Q: The target is a VRR-NUC domain-containing protein from Bacillota: MRESTLERRLEREVRRLGGKAPKWVSPGNRGVPDRLVILPGGRTVYVELKAPGKPLQPLQRKWAKTLQELGHEVYKIDSNDDIDRFIAEVSGKAGDAR

The starting nanobody is: AVQLQASGGGFVQPGGSLRLSCAASGFGSGNYTMGWFRQAPGKEREFVSAIRWRGGITYYADSVKGRFTISRDNSKNTVYLQMNSLRAEDTATYYCAASYVPLTLSPSDYYWGQGTQVTVSS

A: All structures and outcomes here are computed predictions, not measurements.

Q: The first round is P102Y/S108E in CDR3. P102 rests on target Y75, and the S108 backbone hydrogen-bonds to target R61. What happens?

A: The pair is far superior by the score and becomes the baseline. Y102 lies against target E73 and Y75 and forms backbone-to-backbone hydrogen bonds with V74 and K76, while E108 touches target P55. Pairing with the target's strand probably helps, though this round cannot separate the substitutions.

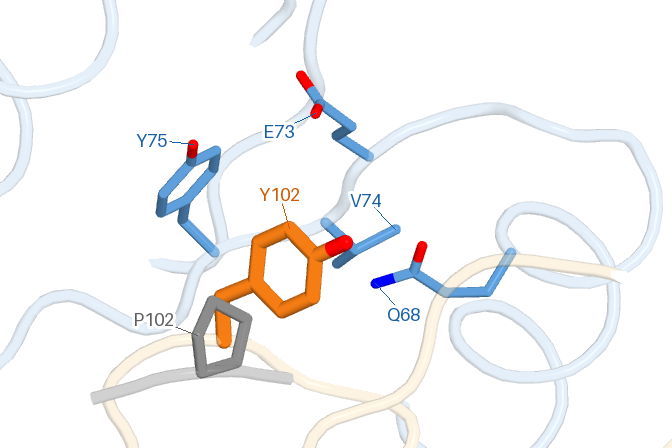
P102Y is shown near target E73, V74 and Y75, with the old side chain gray, the new orange and target residues blue. These views use one predicted model apiece and draw its polar contacts as dashes; only those that persist from model to model count as bonds in the text.

Q: What about N31L/V101W? N31 in CDR1 hydrogen-bonds to target Q68, G71 and H72, and V101 in CDR3 touches target L56, Y75 and K76.

A: By the score it is far inferior. No reliable pose emerges, so lost hydrogen bonds and an oversized tryptophan are only possible causes.

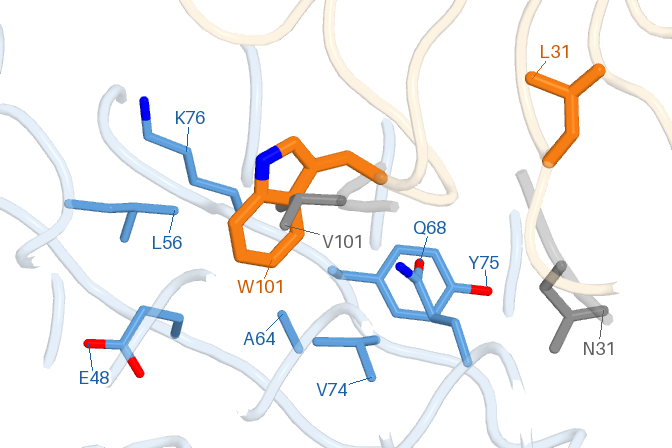
N31L/V101W is shown with target L56, Q68 and K76.

Q: And V101W/D109R? D109 in CDR3 forms a salt bridge with target K76 and a hydrogen bond with the L56 backbone.

A: This is also far inferior, and its placement is uncertain. Arginine may repel target K76, but the tryptophan could be responsible too.

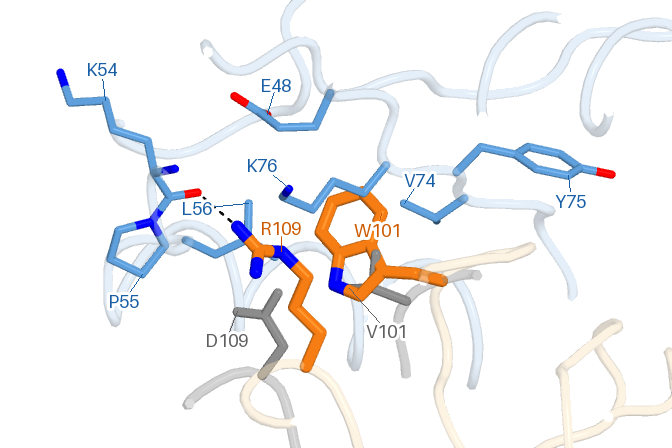
V101W/D109R appears beside target P55, L56 and K76.

Q: In G28T/I57Y, G28 in CDR1 grazes target E69, and I57 in CDR2 leans on target E89. How does that fare?

A: It is superior by the score, and both substitutions carry forward. T28 still only brushes E69, while Y57 reaches target A94 as well as E89. Binder R52 gains a salt bridge to target E73. The ring's broader surface may help, although neither substitution is tested alone.

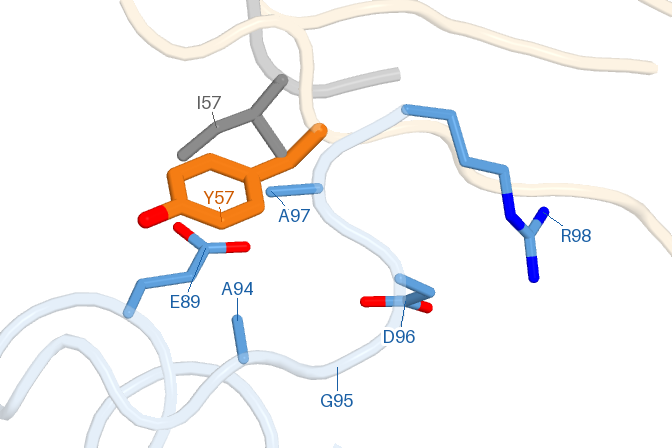
I57Y is drawn with target E89 and A94.

Q: What of S29T/Y59K? S29 in CDR1 hydrogen-bonds to the target Q68 backbone, and Y59 in CDR2 touches target R85 and hydrogen-bonds to E89.

A: The result is far inferior, with no dependable pose. Lysine near target R85 could be unfavorable, or threonine's extra methyl could disturb CDR1.

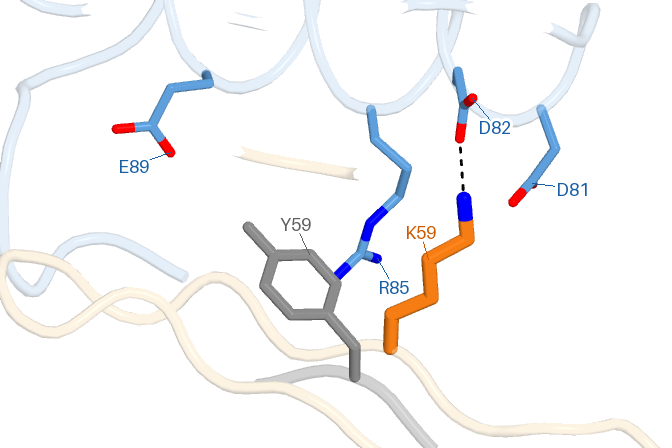
Y59K is shown near target R85 and E89.

Q: V101 now sits against target L56 and K76. What does V101Y do alone?

A: It comes out far inferior by the score. Tyrosine adds contacts with target A64, V74 and the Q60 backbone, but binder T104 loses its hydrogen bond to target K76, and binder S106 leaves target P55. A large ring probably displaces its neighbors, which would also fit both tryptophan variants.

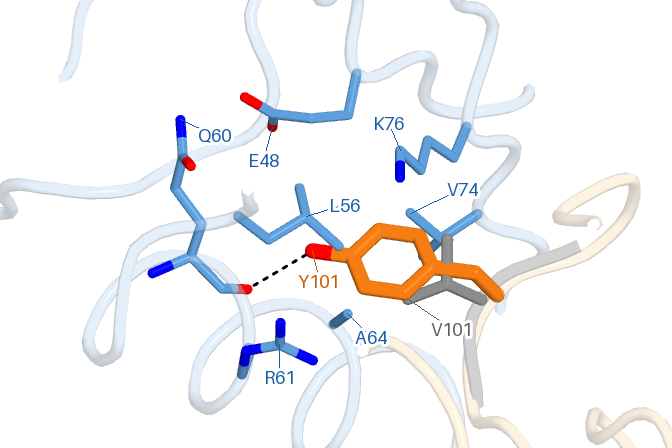
V101Y appears among target L56, Q60, A64 and V74.

Q: How about L103I/S106N in CDR3? L103 touches target Y75, R85 and F86, while S106 meets target P55 and hydrogen-bonds to K76.

A: The score is about level, so the baseline stays. I103 touches target Y75, D82, R85 and E89, and N106 hydrogen-bonds to the target G53 backbone. Gains and losses may cancel.

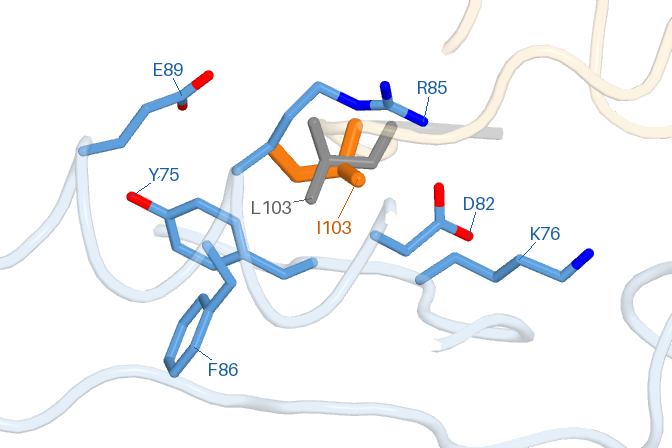
L103I is drawn with target Y75, D82, R85 and E89.

Q: Y32 in CDR1 has no lasting target contact. Does Y32E matter?

A: It roughly ties with the baseline and is not kept. E32 touches target Q68, apparently to little effect.

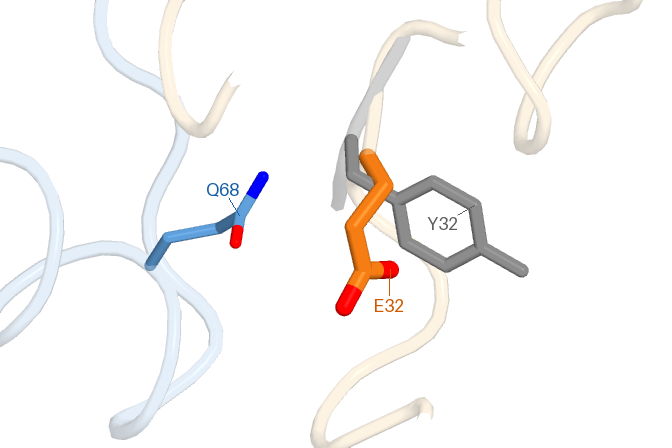
Y32E is shown beside target Q68.

Q: What about D109L? Here the aspartate pairs with target R61 and K76, rests on P55 and L56, and hydrogen-bonds to the L56 backbone.

A: Leucine is far inferior by the score. It touches target L56 and R61, but its side chain can form neither salt bridges nor hydrogen bonds. This basic patch seems to need a negative charge, consistent with the arginine variant.

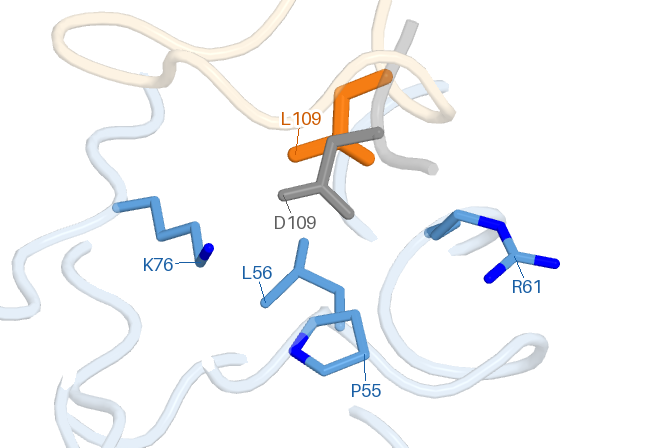
D109L appears with target L56, R61 and K76.

Q: Y100 in CDR3 lies against target K65 and Q68, on a helix. What follows from Y100D?

A: The design is superior by the score and becomes the baseline. D100 keeps both contacts and adds a hydrogen bond to Q68, while binder Y102 gains one to target E73. A small acidic residue plausibly suits this polar, lysine-bearing surface.

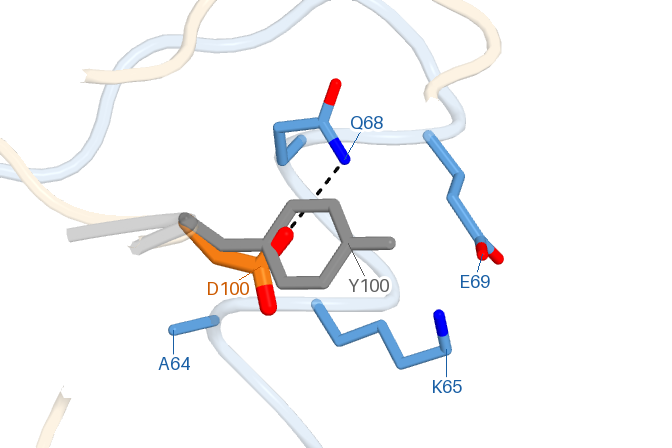
Y100D is drawn near target K65 and Q68.

Q: And L105R, at a CDR3 position without steady target contact?

A: Arginine proves superior and is carried forward. It makes no steady contact either, so the contacts do not explain the gain.

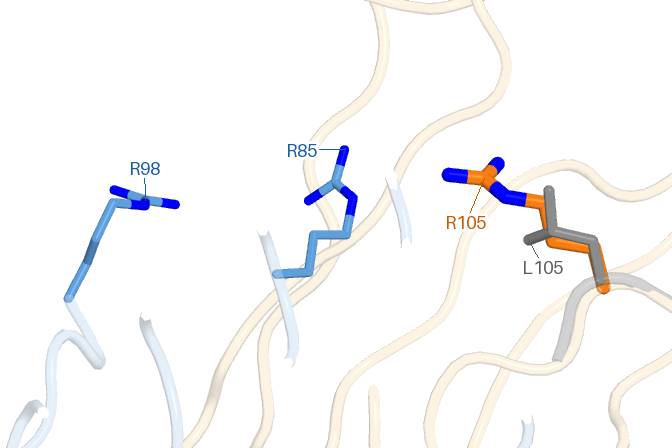
L105R is shown with target R85 and R98.

Q: T104 in CDR3 rests on target K76. How does T104Q compare?

A: By the score, it is far inferior. Glutamine keeps that contact and even adds a hydrogen bond to K76, leaving the drop unexplained. Perhaps the short, branched threonine supports the loop's shape.

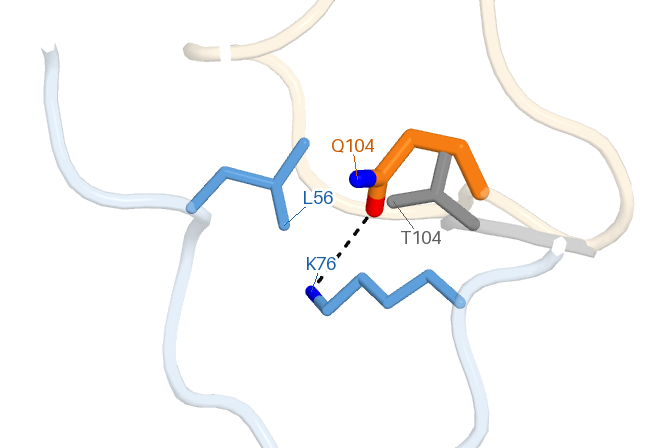
T104Q appears near target L56 and K76.

Q: G56 in CDR2 has no consistent contact with the target. What does G56A give?

A: An inferior design by the score. Alanine gains no contact, and binder Y102 loses its hydrogen bond to target E73. The cause is unclear, though the loop may need glycine's backbone freedom.

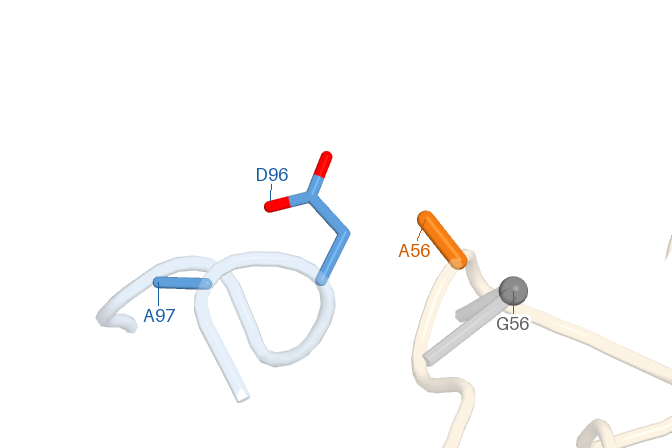
G56A is drawn with target D96 and A97.

Q: What about L103F, where leucine now nestles among target Y75, D82, R85 and F86?

A: Phenylalanine is inferior to the baseline. It keeps those contacts and adds target E89. Since the isoleucine variant holds level, the site may fit an aliphatic side chain better than a bulkier ring.

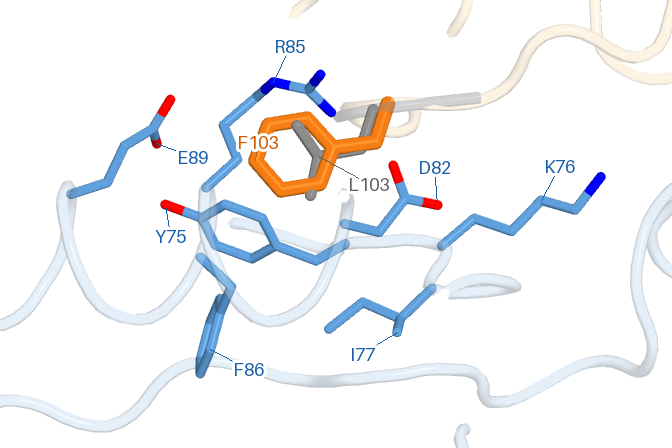
L103F is shown among target Y75, R85, F86 and E89.

Q: Y102 hydrogen-bonds to target E73, lies on Y75 and pairs with the V74 and K76 backbone. What happens with Y102P?

A: Restoring proline is far inferior by the score, and the pose becomes uncertain. Proline lacks a backbone NH, so it probably breaks the strand pairing. This supports a role for position 102 in the first round.

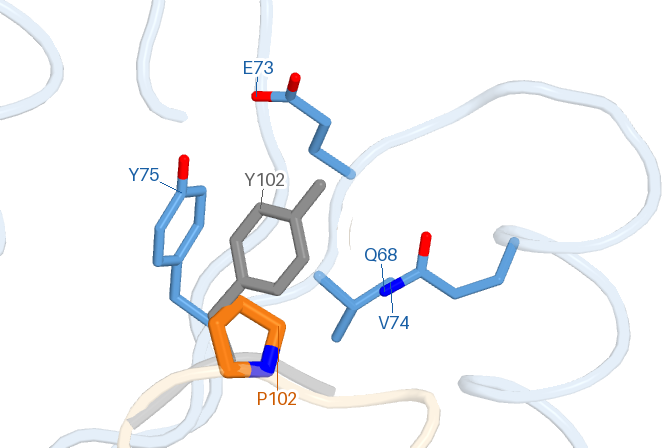
Y102P appears beside target E73, V74 and Y75.

Q: And Y102L, against the same strand?

A: It is inferior, though less so than proline. Leucine preserves the backbone pairing and touches target E73, V74 and Y75, but loses the hydrogen bond to E73. Both the backbone and the tyrosine side chain appear to contribute.

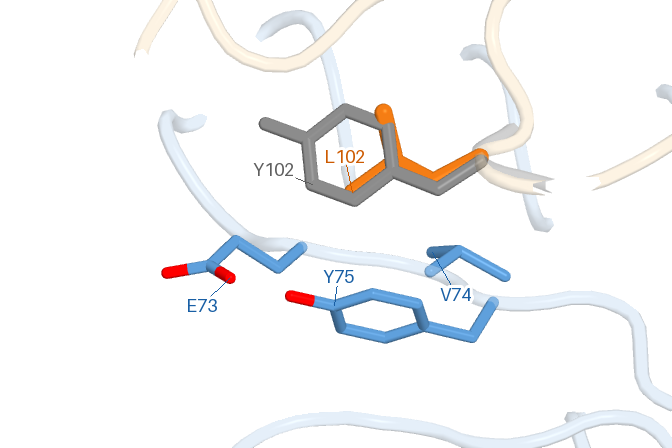
Y102L is drawn with target E73, V74 and Y75.

Q: What does T104Y do in place of the threonine touching target K76?

A: The score marks it far inferior. The pose shifts, with Y104 against target Y75, D82, R85 and F86, hydrogen-bonding to E89 and the F86 backbone. That is largely the patch binder L103 occupies in the baseline. As with glutamine, a larger residue seems poorly suited here.

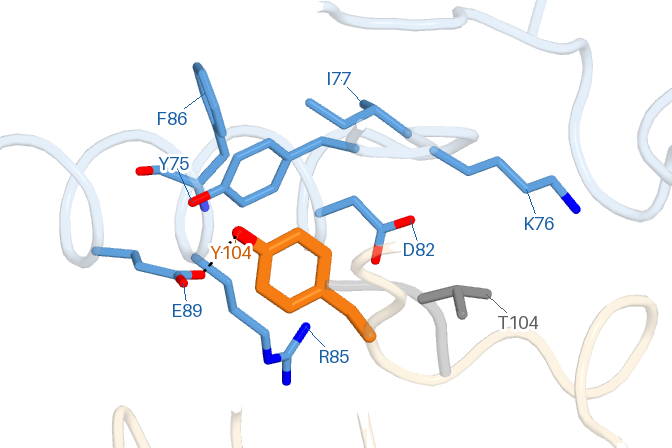
T104Y is shown near target Y75, F86 and E89, with the old binder laid onto the new pose.

Q: How does Y102P/T104S fare, changing both the strand-pairing tyrosine and the threonine on target K76?

A: It is far inferior by the score, without a trustworthy pose. Proline alone does much the same, so serine's effect is unknown.

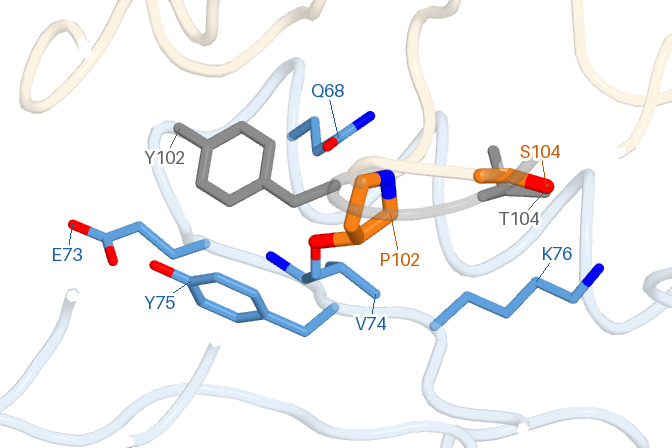
Y102P/T104S appears with target E73, V74, Y75 and K76.

Q: Which design is best overall?

A: The one carrying G28T/I57Y/Y100D/P102Y/L105R/S108E, which is far superior to the start by the score and has a confidently predicted interface.

Its sequence is: AVQLQASGGGFVQPGGSLRLSCAASGFTSGNYTMGWFRQAPGKEREFVSAIRWRGGYTYYADSVKGRFTISRDNSKNTVYLQMNSLRAEDTATYYCAASDVYLTRSPEDYYWGQGTQVTVSS

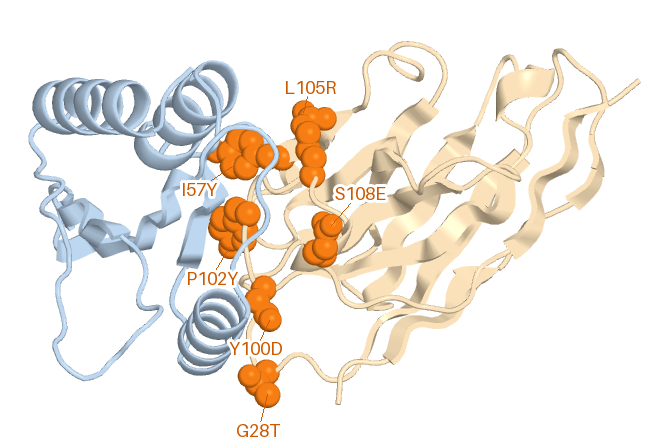
The whole complex is shown with the target pale blue, the binder pale orange and side chains that differ from the start as orange spheres.

Q: What does this target want from a binder?

A: The predictions favor a CDR3 that pairs with the target strand from E73 to K76, with tyrosine at binder position 102. Around it, they favor aspartate at 100, compact valine at 101, an aliphatic residue at 103 and threonine at 104. Aspartate at 109 complements target K76 and the L56 backbone.

In support, binder S29 and N31 supply hydrogen bonds, while binder R52, Y57 and Y59 gather around target E89. Arginine at binder position 105 and glycine at 56 are preferred without steady contacts.

The predictions disfavor proline at 102, aromatic rings at 101 or 103, larger residues at 104 and loss of the acid at 109, even where the replacement makes new contacts.